# Fitting a helical minibinder to Thiaminase II

A surface that mixes hydrocarbon with charge poses a chemical problem: a binder must cover the nonpolar groups without stripping water from charged ones and leaving them unpaired. The site considered here, on Thiaminase II from a Candidatus Bathyarchaeota archaeon, is such a surface. It is mostly helical, with valine, methionine and leucine side chains lying among glutamates, an aspartate and some basic residues.

Target sequence: MSAGGFSDRLREEASSIWERIFTHPFLVEMGEARLPLDKFRFYVRQDYSYLMEFARCLGIAAAKAEERETMRTFASLLEASLTVEVEMLEGLAERLGIPPEDLRASEPAPTNVAYTCHLLYVAYSGTVGEIMAAMLPCMWSYQEIGERMGEDAALWRHPIYSEWCSTYRSKEYIDLVDLYRGLVDRFASESGASVRERMRRHFLLSSRYEYLFWDMAYRKETWPV

Starting binder sequence: PFFFAVAYVLATGDIDYAKRRIRIIKRQIKNSKGASNRAYRRALKHLEKALKKAKKREARKKR

The predicted pose of the binder on its target:
């Protein structure tokens, strides 16, 4: 793993936020194989809604890319999100007894709306580098969650939670995170100081929303109105 | 996990990576049943398409 890159510095700055993520009751209870399944089902439904907006951000990045090859990269990531990643999530939902129509019709909770609005704001208003920085904590924190959670022996006795953890420990996922980090590092190097500062702020805010997403799922957040 | 391989191959065009993952997923298909088998078969279909695209991308670079 490369040291001293821009994404490494972002990770260091977010270290206290990410530690709060790793110690959140949702993830601790999942690793101990005792998280109630209804909370995990809630998370899956919310994640489907989130994924749609995450994919939209990739489409906007493709439109804003200045080079043909960069446009192709984002278009490819968008295609994969809309086909294979959706199919993966639908497969998980099937194992959880969530009908496909219910999955697609799930209402995003207030925190989910806030997080995806933040991502969309960055996507519409910012540079490609800013978009990628805002999206990176989602991808990267899952890799680190998988690494830490996989150290808990209790996890491996749970058929659903162990499979979830295995997904984010996979070489394939790690390679994809490395790709996203590489894009962030490249765009930072091509950007001025003001853009890099916005990239930093977006990464930190998205890191806070990662924590809040787990908290939302743990509380099974609903609209009071 | 093989779904993330599709994303990686599409984004990078890495032919050897695609071929390695295809060999592995074909083995998993042989050792699986029901919903898992169906998911592996769908992922294989996507990965084979991604490999074909990667080969075309490589061929264009050589022109």

All structures and binding effects described here are predicted by computation, not measured in a laboratory.

The binder has 63 residues and three helices. Every target residue discussed is numbered 68 or higher, so lower numbers always belong to the binder. Each mutant is built on, and compared with, the reference, meaning the best design so far. The starting binder is the first reference.

## The first and second helices

L10K places a lysine in the binder's first helix, where Leu10 rests against target Ser76 and forms a backbone hydrogen bond with it. The mutant is predicted to impair binding. It has no reliable modelled position on the target, so its contacts cannot be read. Leucine may supply a nonpolar fit that a flexible, charged side chain cannot reproduce.

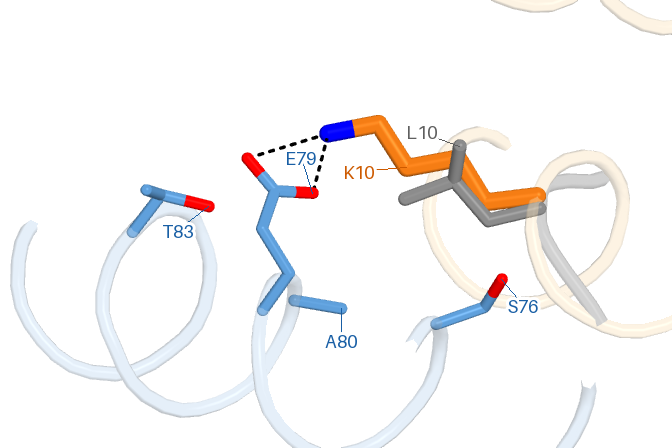
L10K beside target Ser76, Glu79, Ala80 and Thr83, with the old side chain gray, the new one orange and target residues blue. The close-ups each come from a single predicted structure, whose polar contacts are dashed; a bond that most other predictions lack is treated as absent in the text.

N31K changes Asn31, a residue of the second helix with no persistent target contact. The predicted effect is neutral. Lys31 also stays clear of the target, which probably explains the tolerance, although Leu10 picks up a contact with target Ala80. The reference stays as it is.

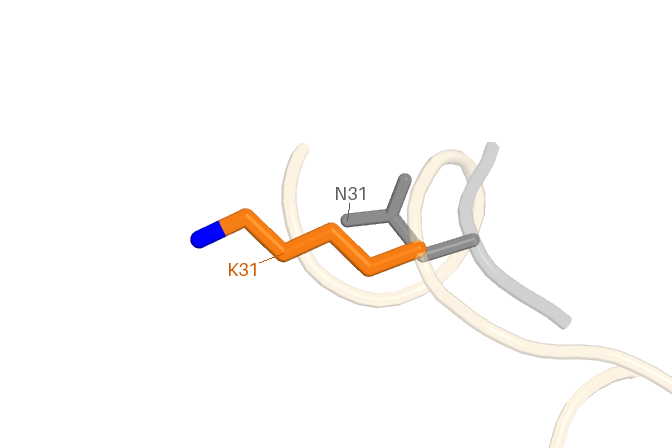
N31K, with no target residue near enough to be drawn.

F2L/Y17F alters Phe2, which only grazes target Glu172, and Tyr17, which lies against target Asp175 and hydrogen-bonds to it. This mutant comes out far behind in the prediction, and its placement is uncertain. Phenylalanine lacks the hydroxyl that lets tyrosine pair with a carboxylate. That is a plausible cause, but the effect of F2L cannot be separated from it.

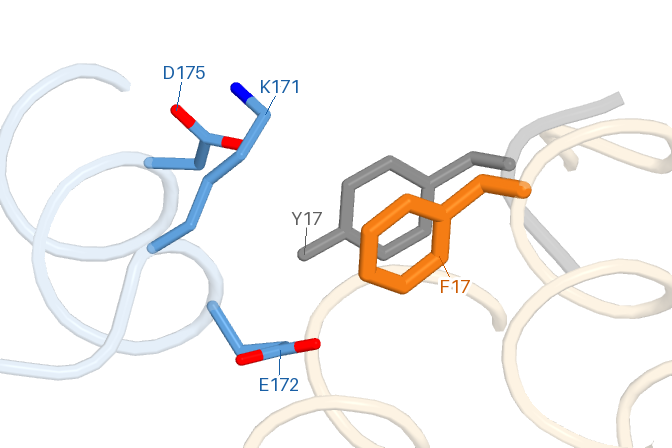
Y17F near target Lys171, Glu172 and Asp175.

## The third helix and the edges of the site

In the third helix, H46M replaces a histidine that touches target Val84 and Glu87 and hydrogen-bonds to the glutamate. Predicted binding is essentially unchanged. Met46 loses the hydrogen bond but lies against Thr83, Val84 and Glu87; elsewhere, Thr12 reaches target Leu179 and Leu10 loses its packing against Ser76. Broader nonpolar contact may compensate for the lost bond. The mutation is not kept.

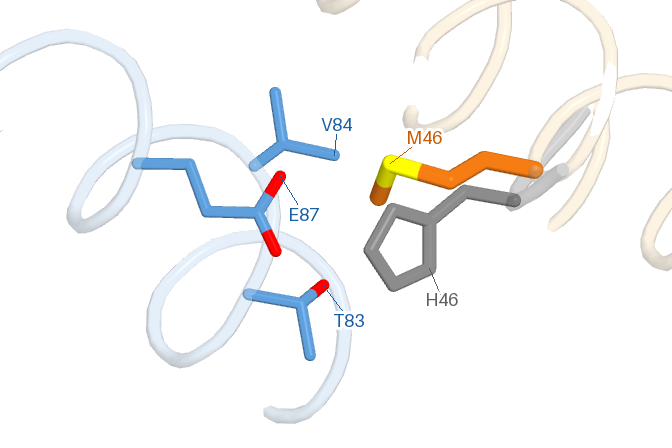
H46M beside target Thr83, Val84 and Glu87.

F2Y adds a hydroxyl to Phe2, the ring that skims target Glu172. The mutant draws level with the reference in the prediction and is set aside. Tyr2 makes the same marginal contact, so the hydroxyl appears to find nothing useful to do.

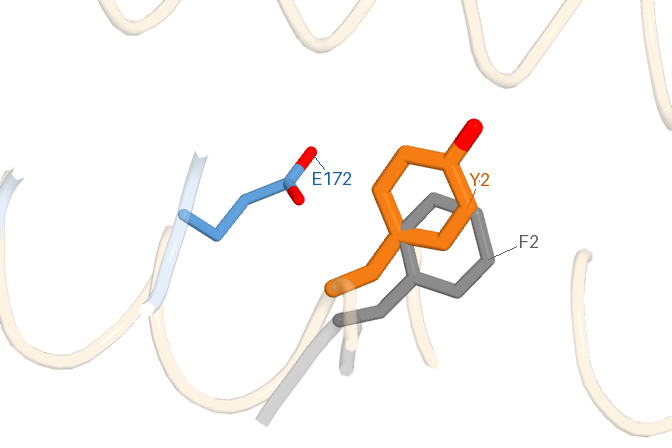
F2Y near target Glu172.

L10I/R42N changes both Leu10, which sits against target Ser76, and Arg42, which brushes target Glu87. The pair is predicted to impair binding severely, and no dependable complex emerges. Isoleucine branches closer to the backbone than leucine and suits helices less well, while asparagine removes a positive charge near an acid. Either could contribute.

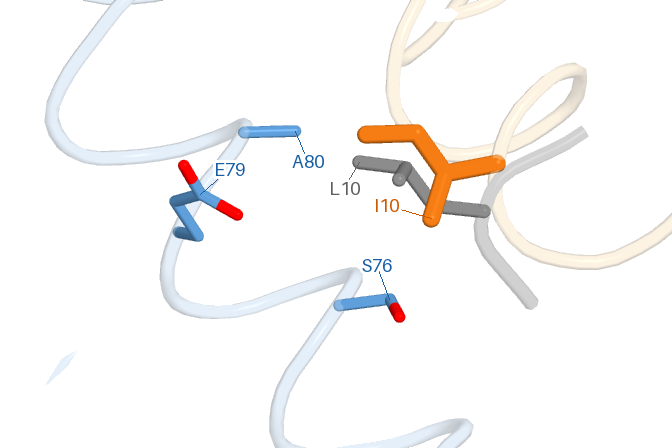
L10I beside target Ser76, Glu79 and Ala80.

Y17H/R57L replaces Tyr17, the partner of target Asp175, together with Arg57, which forms a salt bridge with target Glu69 but also presses against the like-charged Arg72. The prediction puts this mutant behind, without settling where it sits. Histidine may be too short to reach Asp175 as tyrosine does, and leucine cannot form a salt bridge, but the two effects are confounded.

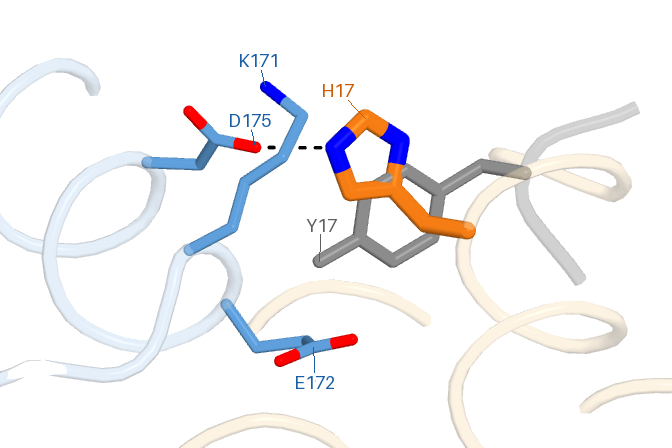
Y17H near target Lys171, Glu172 and Asp175.

K53Y substitutes tyrosine for Lys53, which forms a salt bridge with target Glu79. The mutation is predicted to be neutral and is not adopted. Tyr53 has no lasting contact with the target, suggesting that the bridge contributes little. This is common for exposed ion pairs, whose partners are already well solvated by water.

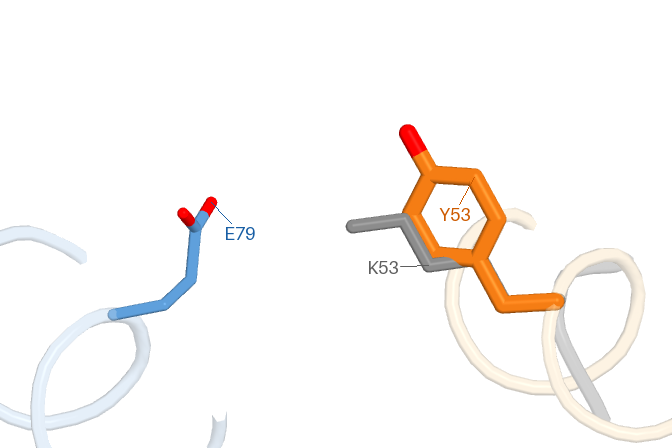
K53Y near target Glu79.

R42K exchanges one positive side chain for another where Arg42 lightly touches target Glu87. It comes out neither ahead nor behind in the prediction, so arginine stays. Lys42 keeps both the charge and the faint contact, and the precise shape of the cation seems unimportant here.

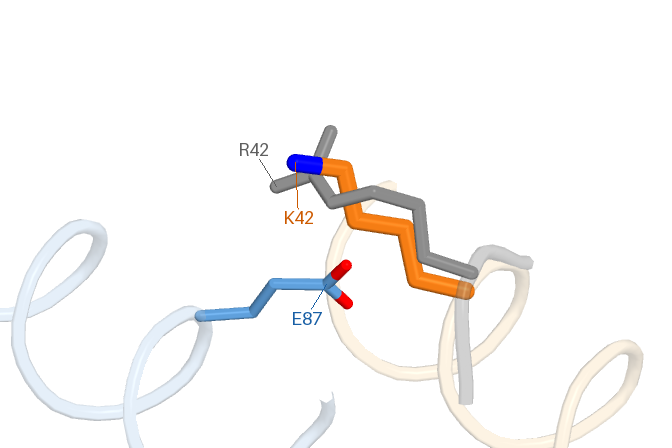
R42K near target Glu87.

## Contacts around target Ser76 and Asp175

L10H/Y17W introduces new rings at Leu10, next to target Ser76, and Tyr17, the hydrogen-bond partner of target Asp175. The combination is predicted to be strongly deleterious, and the model cannot place it with confidence. Histidine is more polar than leucine, while tryptophan is bulkier than tyrosine and holds its donor group elsewhere. Either mismatch might disturb the fit.

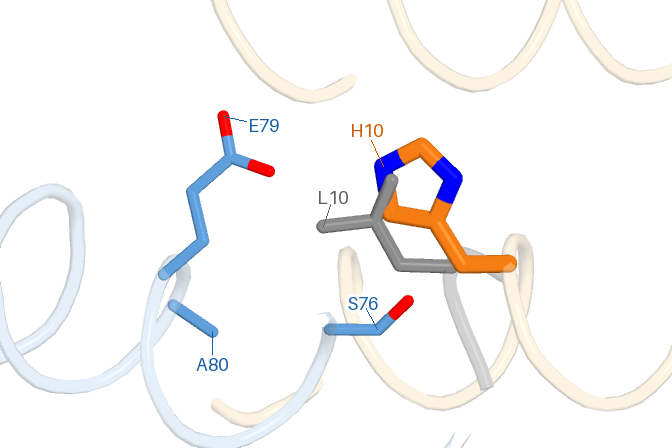
L10H beside target Ser76, Glu79 and Ala80.

Y8K/H46N changes Tyr8, whose ring lies against target Asp175, and His46, which contacts target Val84 and Glu87. This mutant comes out behind in the prediction, with no well-defined binding arrangement. Lysine gives up a flat ring, and asparagine offers less surface than either histidine or the tolerated methionine. The pair does not reveal which change matters more.

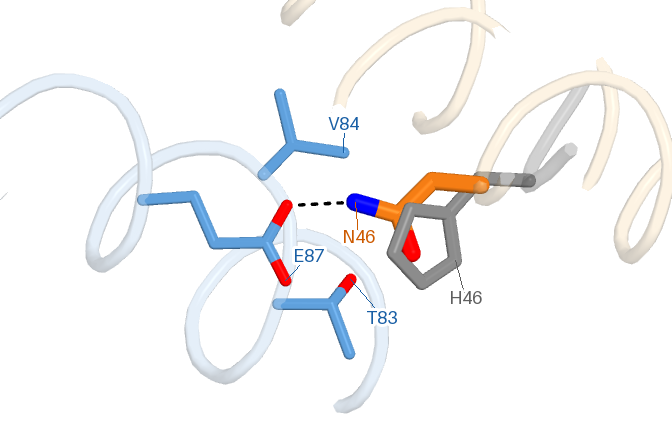
H46N beside target Thr83, Val84 and Glu87.

Y8N, made alone, swaps the same Tyr8 ring at target Asp175 for a small amide. The predicted loss of binding is large, and the binder's position is again unresolved. The loss can be assigned to position 8. The ring may provide needed surface, and asparagine's low helix propensity could add to the cost.

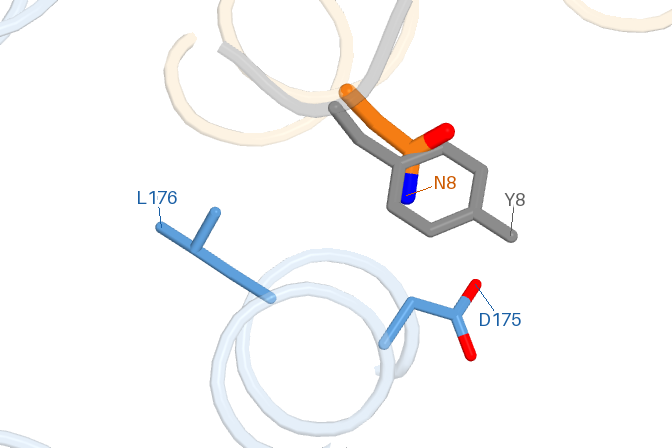
Y8N near target Asp175 and Leu176.

## The amino terminus

P1N replaces Pro1, which precedes the first helix and touches Ser170 in a target loop. The mutant comes out far ahead in the prediction and becomes the reference. Asn1 lies against target Thr167 and hydrogen-bonds to it, while making backbone hydrogen bonds to Ser170 and Glu172. Further along, Thr12 gains contact with target Leu179 and Leu10 loses its packing against Ser76. Those two shifts also accompany the neutral H46M, so the new terminal bonds are the likelier explanation. Removing the proline ring probably frees the end of the chain to meet these polar partners.

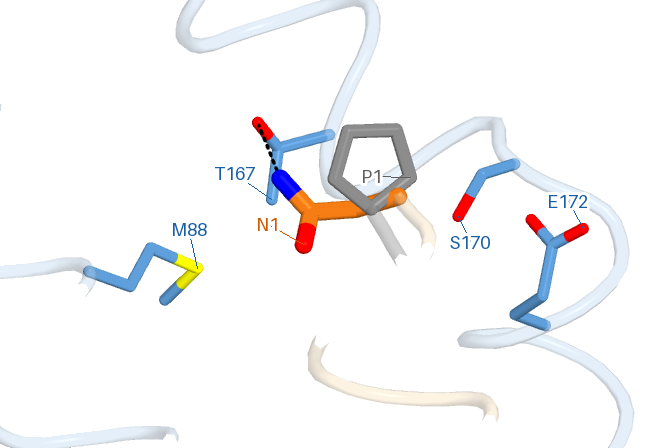
P1N among target Met88, Thr167, Ser170 and Glu172.

On this reference, F3M replaces Phe3, which covers target Val84 and Met88. It is predicted to impair binding greatly. Met3 retains Val84 but loses Met88. Asn1 now touches Met88 and gives up its hydrogen bond to Thr167, while His46 loses contact with Val84. Hydrophobicity alone seems insufficient: a broad, rigid ring may both span this patch and help position its neighbors.

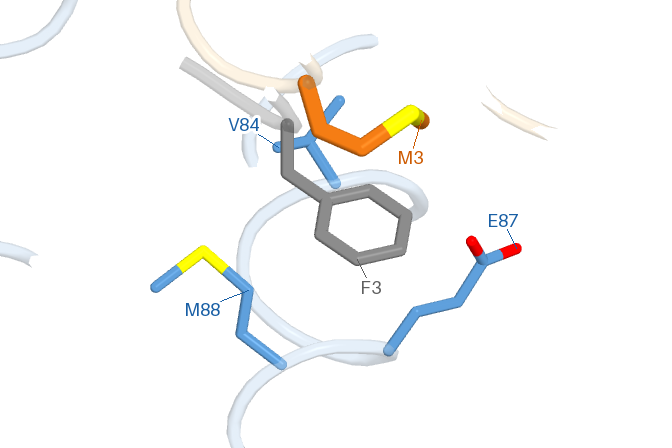
F3M beside target Val84, Glu87 and Met88.

## The first helix and its flanks

V6Y/R57W enlarges Val6, which touches target Val84, and replaces Arg57, which lies between an attractive Glu69 and a repulsive Arg72 on the target. The pair is predicted to improve binding, and it joins P1N in the new reference.

Tyr6 keeps the Val84 contact, extends over Ala80 and Glu79, and hydrogen-bonds to Glu79, which loses its salt bridge with Lys53. Trp57 gives up the Glu69 bridge and lies against Arg68 and Arg72. Phe2 also settles against Glu172, while Leu10 regains its packing on Ser76 and forms a backbone hydrogen bond to Arg72. Tyrosine suits a spot that is partly nonpolar and partly acidic, and an indole can associate with arginines without charge repulsion. Both are plausible gains, but neither mutation is tested alone.

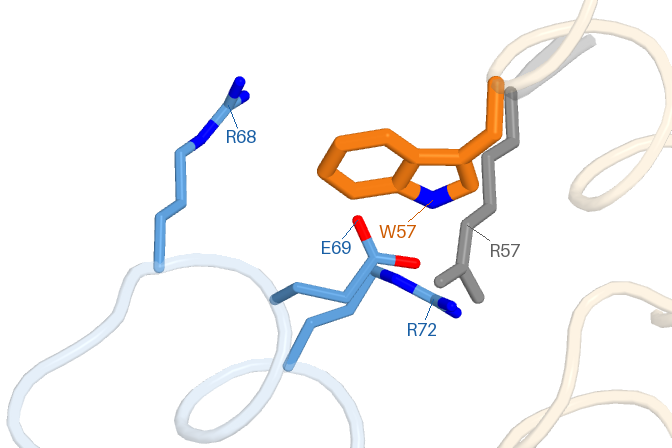
R57W beside target Arg68, Glu69 and Arg72.

Y6N/Y17E removes Tyr6, which contacts target Glu79, Ala80 and Val84, and Tyr17, which binds target Asp175. The prediction leaves this mutant far behind the reference, with no trustworthy orientation. Asparagine probably cannot cover the same surface, and glutamate would bring a negative charge toward Asp175. Their separate costs are unknown.

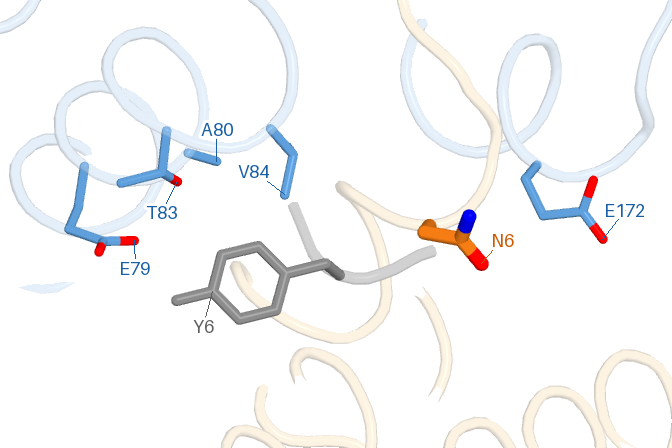
Y6N, with the mutant laid onto the earlier design's pose, near target Glu79, Ala80, Thr83, Val84 and Glu172.

Y8K, now on its own, puts lysine in place of the Tyr8 ring against target Asp175. The mutation is predicted to be highly deleterious. Lys8 still touches Asp175 but forms no salt bridge, and the contacts alone do not explain so large a loss. Together with Y8N, the result suggests that the ring's size and shape matter more than an opposite charge.

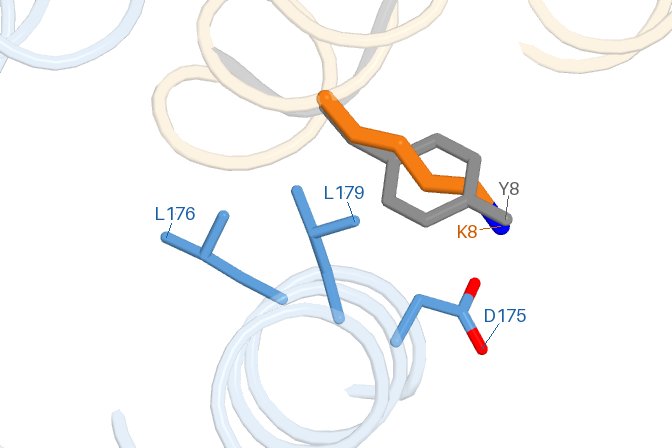
Y8K near target Asp175, Leu176 and Leu179.

F2Y/F4S changes Phe2, now resting on target Glu172, and Phe4, which nestles among target Glu85, Met88, Thr167, Tyr168, Glu172, Tyr173 and Leu176. This mutant is predicted to impair binding, so the reference stands. Of those partners, Ser4 retains only Glu172 and Tyr173. Tyr2 moves to Val84, Phe3 trades Glu87 for Ala80, and Asn1 gains hydrogen bonds to Ser170 and the backbone of Thr167. Because F2Y alone is neutral in the starting binder, the loss of the Phe4 ring is the likelier cause, although the background differs.

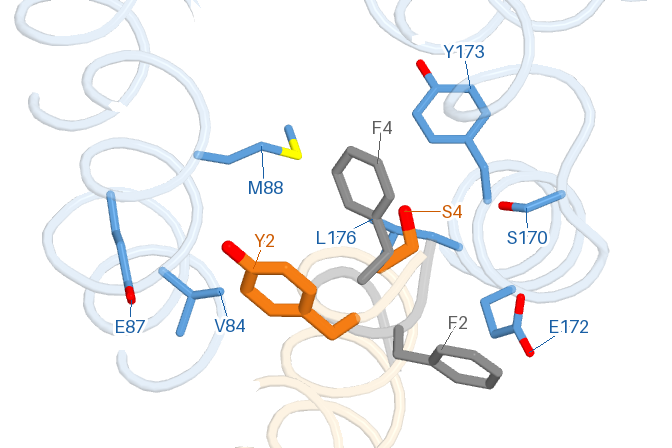
F4S and F2Y among target Val84, Glu87, Met88, Ser170, Glu172, Tyr173 and Leu176.

## The interface as a whole

The best design is P1N/V6Y/R57W. It comes out far ahead of the starting binder in the prediction, and its interface is modelled with confidence.

Final binder sequence: NFFFAYAYVLATGDIDYAKRRIRIIKRQIKNSKGASNRAYRRALKHLEKALKKAKKWEARKKR

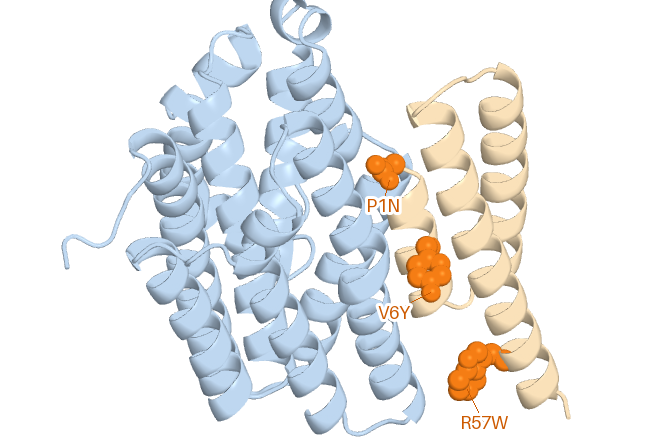
The final complex, with the target pale blue, the binder pale orange and side chains that differ from the start shown as orange spheres.

The predictions favor an interface carried by the binder's first helix and its aromatic side chains. Phe3 spans target Val84 and Met88, Phe4 fits among Met88, Tyr168, Tyr173 and Leu176, and Tyr8 lies against Asp175. Single mutations support the rings at positions 3 and 8, while the evidence for position 4 comes from a double mutant. At position 1, the predictions favor asparagine over proline, apparently because the terminus can then hydrogen-bond around target Ser170 and Glu172.

Tyr6 and Trp57 are favored as a pair, one joining nonpolar contact to a hydrogen bond with target Glu79 and the other lying against target Arg68 and Arg72. Leucine is the best-supported choice at position 10, beside target Ser76. Tyr17 is worth retaining as a donor to target Asp175, although it is only ever changed alongside another residue. Positions 2, 31, 42, 46 and 53 each tolerate a substitution in the starting binder.

The predictions argue against replacing the central rings with small or flexible side chains, and against introducing lysine at position 8 or 10 simply because the site is acidic. They favor a close fit of nonpolar surfaces, supported by well-placed hydrogen bonds, over added positive charge.